# Designing a minibinder against a Helicobacter DUF3972 protein

A lone tyrosine stood out among the leucines and isoleucines of the binding site, a largely hydrophobic surface of helices and a loop. The target was a DUF3972 domain-containing protein from Helicobacter, possibly just one domain of it.

Target sequence: MHQLINLDHFSALTNITKEELDSKLIHEYSGEKFIHPIDAINIFLQKIDNQLLAIDMNGNILEPIFLEKTIQTITFFYETLLKNKTEASTDIIQENQLLKNTLVSLQEECQTYQLQIQNLQKEVDKKNEEIEFLQRKYKLMWGKVSNIGGIKD

Starting binder, two helices in 63 residues: SKMSLEELVKKVEEYIKDLKEAFEELIEVVSDEDGDEEEIEEAKEKVKKIIKAILELLAEMYQ

Predicted starting complex, target first:
């Protein structure tokens, strides 16, 4: 399953505006804009680097909210990843179980066909034995008819 | 090859703990009247390395 991050959510969380983003990284579906997680992570790394550069000797820029927002953004990426892995794993497990059930059903059907084939083979063998018996009976009757009719020539 | 989800959870939790500690060190160094620019830059780089490690780990798992 392909997971994209809602751009509005990413922008609100990181305070990175849509105008700061390369338009090639933005994907639009059904009127909503999205970004690949890898691209979002790289953009966020650039923001962190710039914010750290802005810290000066007076400490005026580095606030407790910086740590909180950074952890919130990392947590967002982490939870999005877990949701994606969990949903994909659940879908795969369900599909695997359905395939296993289908395989068992097909194996049972094959076993049923094998039994039917065996029974038909027995029936064919029985019919062949009947044919052989009738052929012997016919040859005996034919020999009797030939002797009575004086066919020896 | 990718690590298991359980290993990922453990690593992320460890990195976040390290990040909080590194950030507290950065705040202390920046707030210290006796701190110098080299100590501040070292603390910044430590924070940056931990954030980068977490995000690169997550990026690998997304691929």
């Amino acid at each position: 399953m392909h997971q994209l991050i809602n751009l509005d959510h990413f922008s609100a969380l990181t305070n990175i505006t849509k105008e700061e983003l390369d338009s090639k990284l933005i994907h639009e579906y059904s009127g909503e804009k999205f970004i690949h997680p890898i691209d979002a992570i790289n953009i966020f790394l650039q923001k962190i680097d710039n914010q750290l550069l802005a810290i000066d000797m007076n400490g005026n820029i580095l606030e407790p909210i910086f740590l909180e927002k950074t952890i919130q953004t990392i947590t967002f990426f982490y939870e999005t990843l877990l949701k994606n892995k969990t949903e994909a794993s659940t879908d795969i497990i369900q599909e695997n179980q359905l395939l296993k059930n289908t395989l068992v059903s097909l194996q049972e059907e094959c076993q049923t066909y094998q039994l039917q084939i065996q029974n038909l083979q027995k029936e064919v063998d029985k019919k062949n034995e009947e044919i052989e018996f009738l052929q012997r009976k016919y040859k005996l009757m034919w020999g009797k008819v030939s002797n009575i009719g004086g066919i020896k020539d | 090859s990718k690590m298991s989800l359980e290993e990922l959870v453990k690593k992320v939790e460890e990195y976040i703990k390290d990040l909080k500690e590194a950030f507290e060190e950065l705040i202390e160094v920046v707030s210290d009247e006796d701190g110098d620019e080299e100590e501040i830059e070292e603390a910044k780089e430590k924070v940056k390395k931990i954030i980068k490690a977490i995000l690169e780990l997550l990026a690998e798992m997304y691929q």

All structures and outcomes were computed rather than measured, with each effect judged by comparing how the predicted interfaces scored. Mutations were always in the binder and were made on the current lead, the best design up to that point.

## Design 1: lysine at 30 and 37

Lysine in place of both Val30 and Glu37 left predicted binding essentially unchanged. The binder shifted, and position 30 traded packing against target Ile55 for a salt bridge to target Glu63. Position 37 lost its faint contact with target Met57. Gains and losses elsewhere may have cancelled, and the starting design remained the current lead.

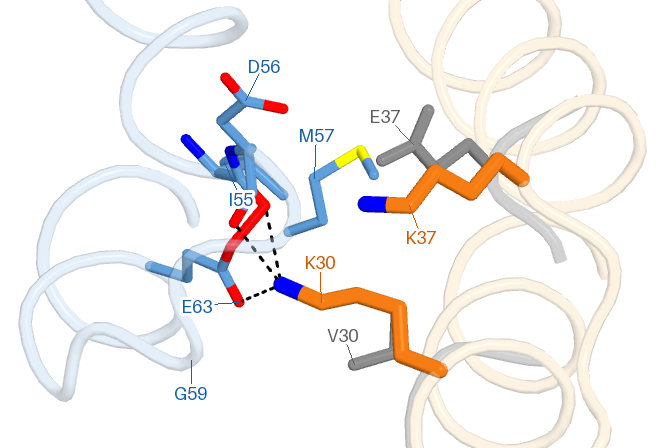
Lysine in place of Val30 and Glu37 near target Ile55, Met57 and Glu63, with the old binder laid onto the new pose (old side chains gray, new orange, target residues blue). These views use one predicted model apiece and draw its polar contacts as dashes; the text counts only contacts that most of the models share.

## Design 2: isoleucine at 59, leucine at 61

Isoleucine in place of Ala59, with leucine in place of Met61, improved predicted binding. Ile59 rested against target Ile41, which alanine had hardly reached. Leu61 gave up a backbone hydrogen bond to target Lys85 but extended the packing from target Leu81 to Leu82 and Lys85. Fuller hydrophobic coverage at either position could explain the gain. This became the current lead.

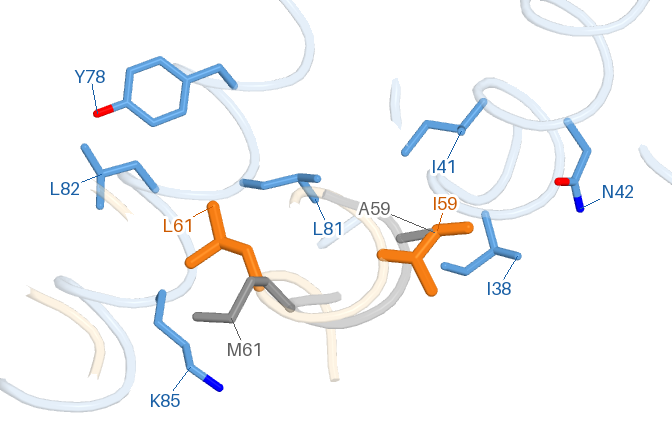
Isoleucine in place of Ala59 and leucine in place of Met61, near target Ile41, Leu81, Leu82 and Lys85.

## Design 3: tryptophan at 19, aspartate at 61

Tryptophan in place of Leu19 and aspartate in place of Leu61 brought a large predicted loss. The binder could not be placed reliably, so its new contacts were unknown. Tryptophan may have crowded target Ile71, where Leu19 had rested, or aspartate's charge may have been costly beside target Leu81 and Leu82.

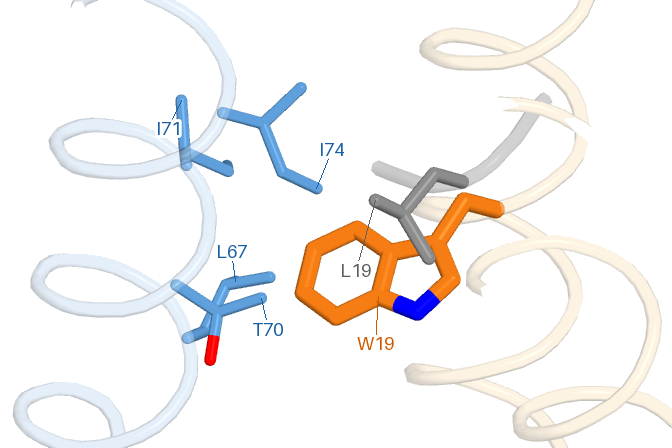
Tryptophan in place of Leu19, near target Ile71 and Ile74.

## Design 4: isoleucine at 13, histidine at 48

With isoleucine in place of Glu13 and histidine in place of Lys48, the design was far inferior by the score. No trustworthy pose emerged. Glu13 had hydrogen-bonded to target Tyr78, and Lys48 had formed a salt bridge with target Asp49. Nonpolar isoleucine and mostly neutral histidine were probably poor substitutes in those roles.

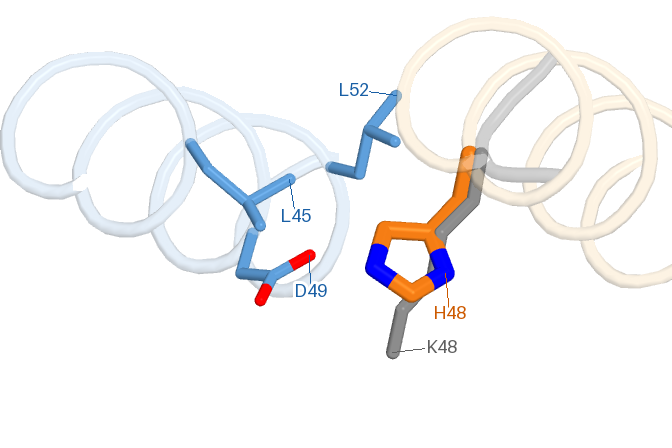
Histidine in place of Lys48, laid onto the earlier pose near target Asp49 and Leu52.

## Design 5: glutamate at 26, asparagine at 58

Glutamate in place of Leu26 and asparagine in place of Leu58 sharply reduced predicted binding and left the pose uncertain. Leu26 had covered target Leu62, while Leu58 had met target Phe77 and Tyr78. Polar groups would likely lose their water there without gaining good partners.

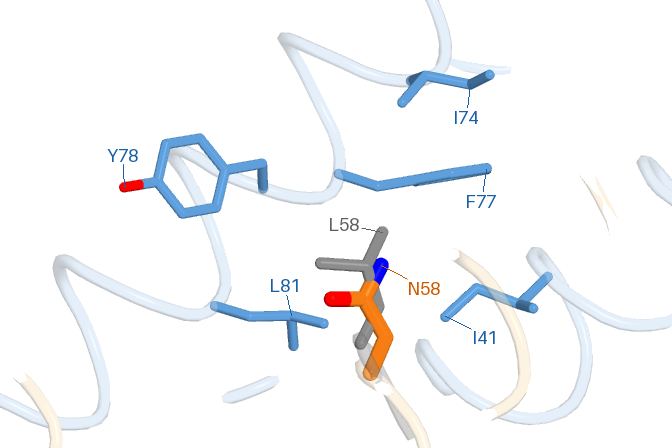
Asparagine in place of Leu58, laid onto the earlier pose near target Phe77 and Tyr78.

## Design 6: leucine at 13, tryptophan at 26

Leucine in place of Glu13, with tryptophan in place of Leu26, had a strongly negative predicted effect. The modelled complex was too uncertain to interpret. Leucine could not supply the side-chain hydrogen bond to target Tyr78, and tryptophan may have been too bulky beside target Leu62.

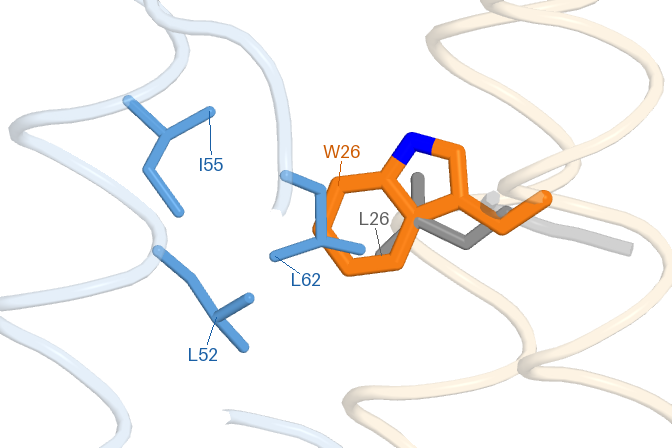
Tryptophan in place of Leu26, near target Leu52, Ile55 and Leu62.

## Design 7: arginine at 48, alanine at 62

Arginine in place of Lys48 and alanine in place of Tyr62 gave a predicted gain. Arginine preserved the salt bridge to target Asp49 and the contact with target Leu52. Alanine gave up the ring's packing against target Gln3, Pro37 and Ile38, stayed against target Leu81, and made a backbone hydrogen bond to target His2. These contacts did not clearly explain the gain. Both mutations entered the current lead.

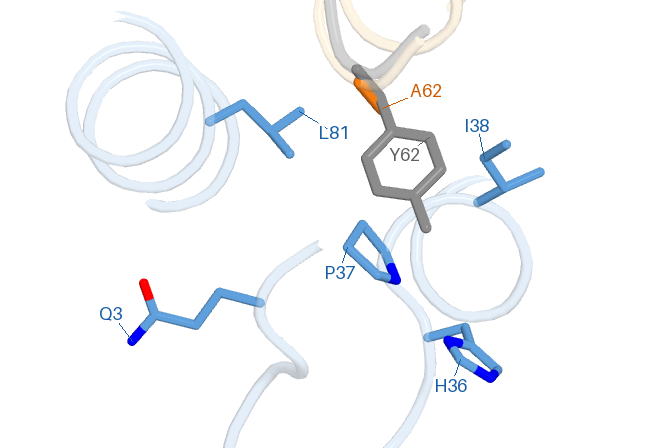
Alanine in place of Tyr62, near target Gln3, Pro37, Ile38 and Leu81.

## Design 8: lysine at 30, phenylalanine at 40

With lysine in place of Val30 and phenylalanine in place of Ile40, predicted binding was greatly improved. Val30 had only grazed the target's loop, and Ile40 had lacked a steady partner. Lys30 now lay along target Ile55, Ile61 and Leu62 and hydrogen-bonded to the backbone of target Asp56, Met57, Gly59 and Asn60. Phe40 covered target Ile55, Asp56 and Met57.

Lysine suits such a loop because its hydrocarbon stem can pack while its amino group reaches backbone carbonyls. The same lysine had brought no gain in design 1, so its surroundings, perhaps Phe40, seemed to matter. This became the current lead.

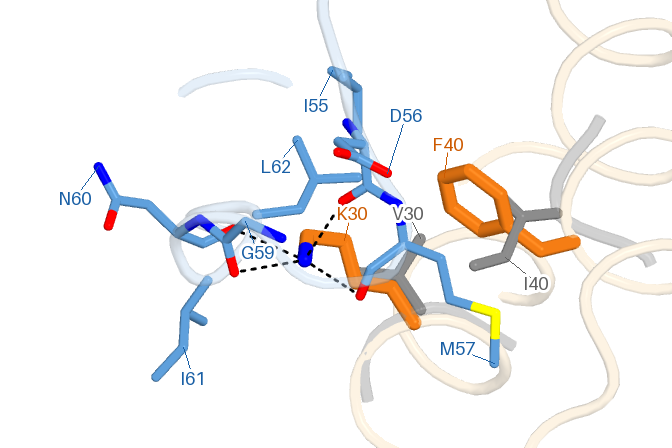
Lysine in place of Val30 and phenylalanine in place of Ile40, near target Ile55, Asp56, Met57, Gly59 and Asn60.

## Design 9: arginine at 13, phenylalanine at 55

Arginine in place of Glu13 and phenylalanine in place of Leu55 reduced predicted binding. Position 13 left target Tyr78 for a salt bridge with target Glu95. Phe55 retained target Ile41, Phe44 and Leu45 as neighbors and added target Ile74. The new contacts may not have repaid the lost hydrogen bond, or the ring may have fitted poorly.

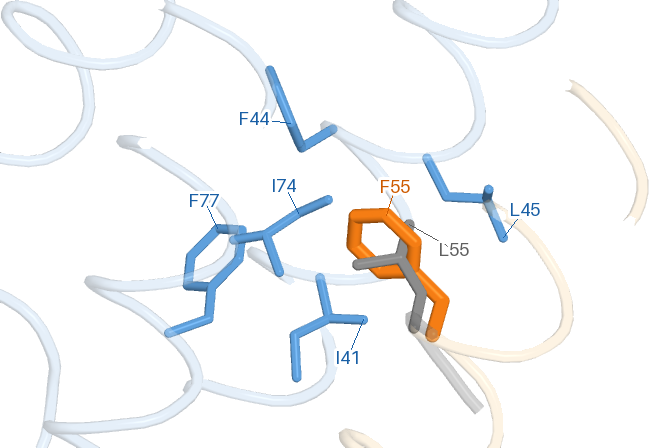
Phenylalanine in place of Leu55, near target Ile41, Phe44, Leu45 and Ile74.

## Design 10: tryptophan at 20, isoleucine at 23

The design with tryptophan in place of Lys20 and isoleucine in place of Phe23 was inferior by the score. Tryptophan met target Ile71, as lysine had. Phe23 had spanned target Phe66, Leu67 and Thr70, whereas the smaller isoleucine reached target Leu67 and Ile71, possibly leaving the patch underfilled.

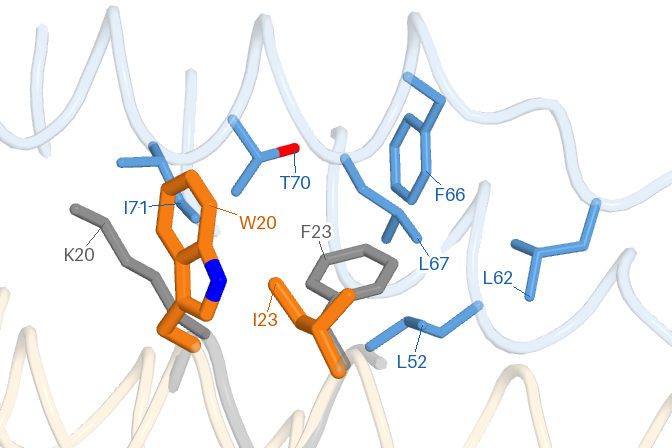
Tryptophan in place of Lys20 and isoleucine in place of Phe23, near target Phe66, Leu67, Thr70 and Ile71.

## Design 11: valine at 30, lysine at 48

Valine in place of Lys30 and lysine in place of Arg48 produced a large predicted loss. Valine only skimmed the target's loop, and position 30's hydrogen bonds vanished. Lys48 still touched target Leu52 but lost target Leu53 and Asp49, the latter pairing with binder Lys52 instead. Losing the grip on the loop was the likelier cause, though neither reversal was tested alone.

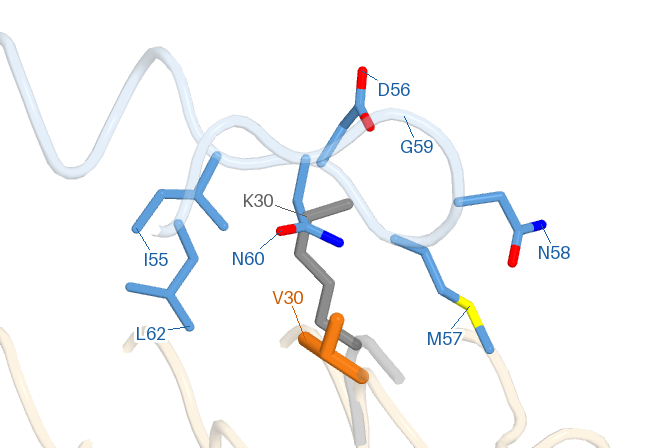
Valine in place of Lys30, near target Asp56, Met57, Gly59 and Asn60.

## Design 12: isoleucine at 23, arginine at 24

For isoleucine in place of Phe23 with arginine in place of Glu24, the predicted effect was negative. Ile23 again missed target Phe66 and Thr70. Glu24 had merely brushed target Leu67 and Arg24 found no lasting partner, which pointed toward the missing ring as the cause.

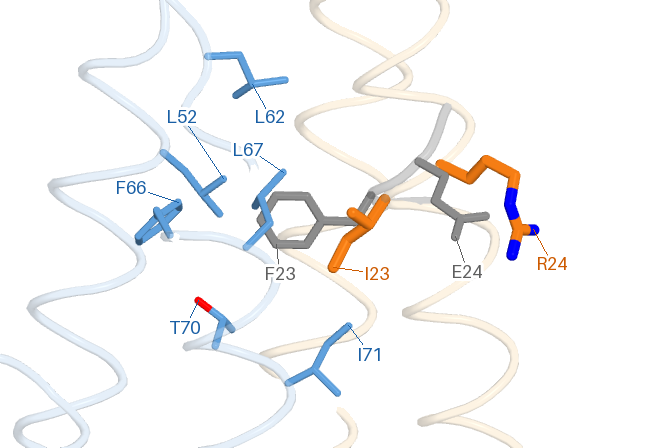
Isoleucine in place of Phe23 and arginine in place of Glu24, near target Phe66, Leu67 and Thr70.

## Design 13: leucine at 23, serine at 37

Leucine in place of Phe23, with serine in place of Glu37, reduced predicted binding. Leucine kept the ring's neighbors and added target Ile71, so its contacts did not explain the loss. It may have filled the space less fully, or serine's loss of contact with target Met57 may have mattered.

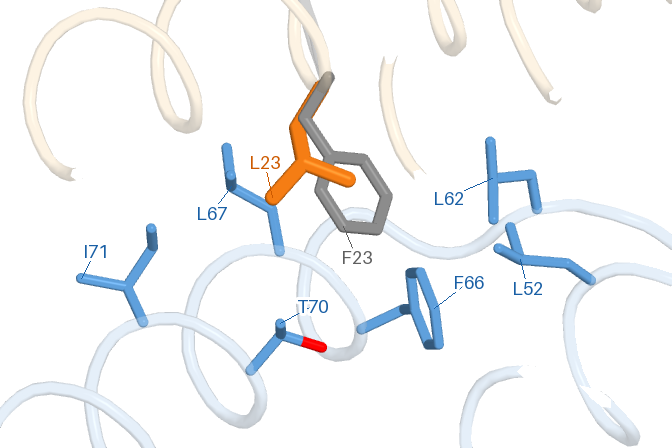
Leucine in place of Phe23, near target Phe66, Leu67, Thr70 and Ile71.

## Design 14: leucine at 13, histidine at 23

Leucine in place of Glu13 and histidine in place of Phe23 made the design far inferior by the score. Position 13 lost its hold on target Tyr78. His23 met target Leu62, Phe66 and Leu67 but no longer Thr70, and its polar ring probably suited that oily patch poorly.

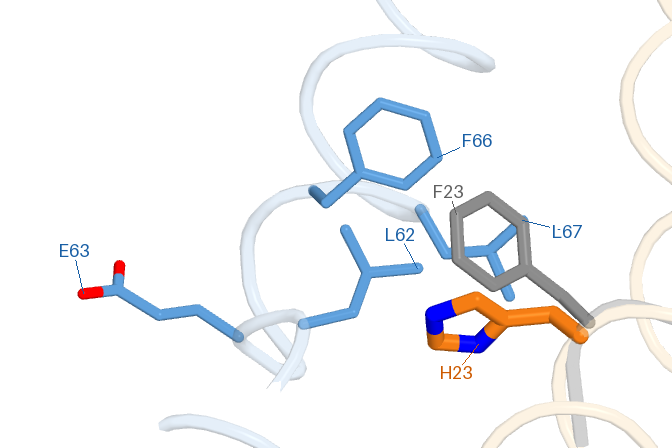
Histidine in place of Phe23 near target Leu62, Phe66 and Leu67, with the old binder laid onto the new pose.

## Design 15: lysine at 48, alanine at 58

Lysine in place of Arg48 and alanine in place of Leu58 led to a predicted loss. Lysine kept the salt bridge to target Asp49 but lost target Leu53. Alanine still touched target Tyr78 and added a backbone hydrogen bond to it, yet binder Glu13 parted from that tyrosine. The smaller side chain may have loosened the local fit.

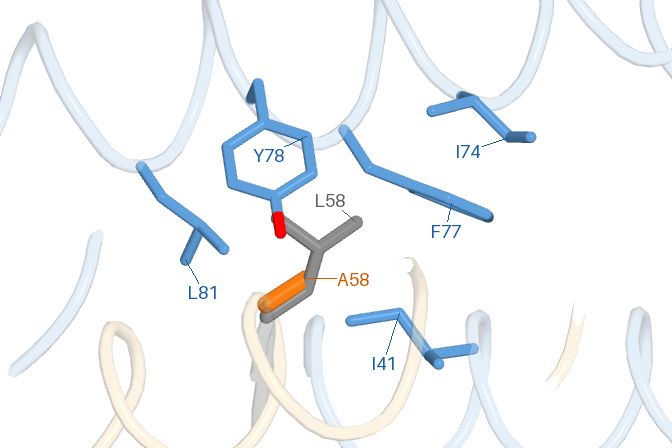
Alanine in place of Leu58, near target Ile74, Phe77 and Tyr78.

## Design 16: glutamine at 24, methionine at 61

With glutamine in place of Glu24 and methionine in place of Leu61, predicted binding was about the same. Position 24 still just brushed target Leu67. Methionine covered target Tyr78, Leu81 and Leu82 as leucine had, while packing against target Lys85 gave way to a backbone hydrogen bond. The current lead was retained.

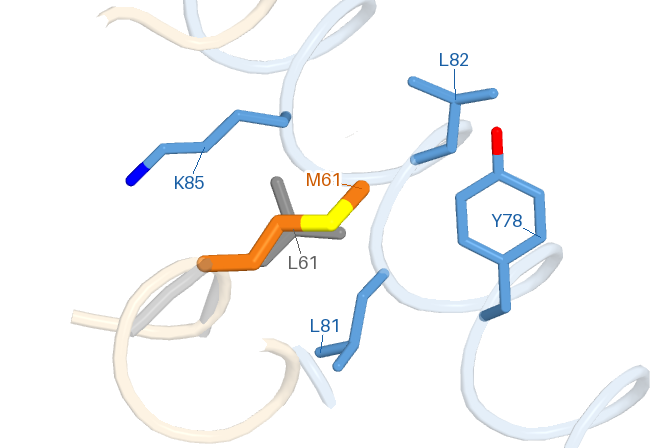
Methionine in place of Leu61, near target Tyr78, Leu81, Leu82 and Lys85.

## The final design

Design 8 was the best overall, far superior to the start by the score, and its interface was confidently predicted. It carried the new residues Lys30, Phe40, Arg48, Ile59, Leu61 and Ala62.

Final binder: SKMSLEELVKKVEEYIKDLKEAFEELIEVKSDEDGDEEEFEEAKEKVRKIIKAILELLIELAQ

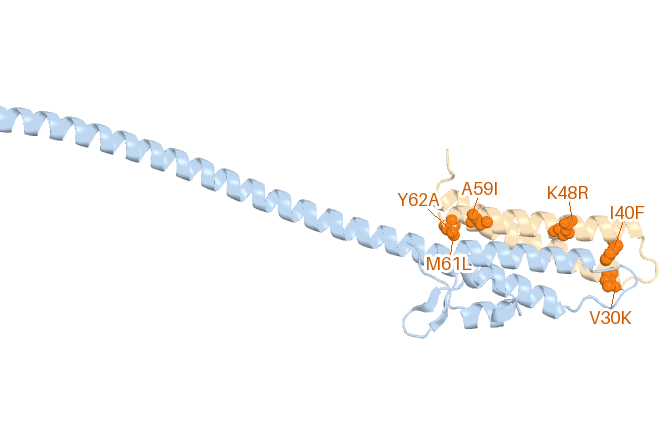
The final complex, with the target pale blue, the binder pale orange and side chains that differ from the start as orange spheres.

## What this target wants from a binder

Because mutations came in pairs, preferences at single positions remained inferences. At the target's loop, the predictions favored lysine at binder position 30 to hydrogen-bond with the backbone, together with phenylalanine at 40 against target Met57. They also favored glutamate at 13 for target Tyr78 and a positive side chain at 48, probably arginine, for target Asp49.

Elsewhere the favored binder face was hydrophobic: phenylalanine at 23, leucine at 19, 26, 55 and 58, isoleucine at 59, and leucine or methionine at 61. Alanine sufficed at 62. The predictions argued against polar or charged side chains at 23, 26, 58 and 61, larger rings at 19, 26 and 55, smaller residues at 23 and 58, and giving up the hydrogen bonds of binder Glu13 and Lys30.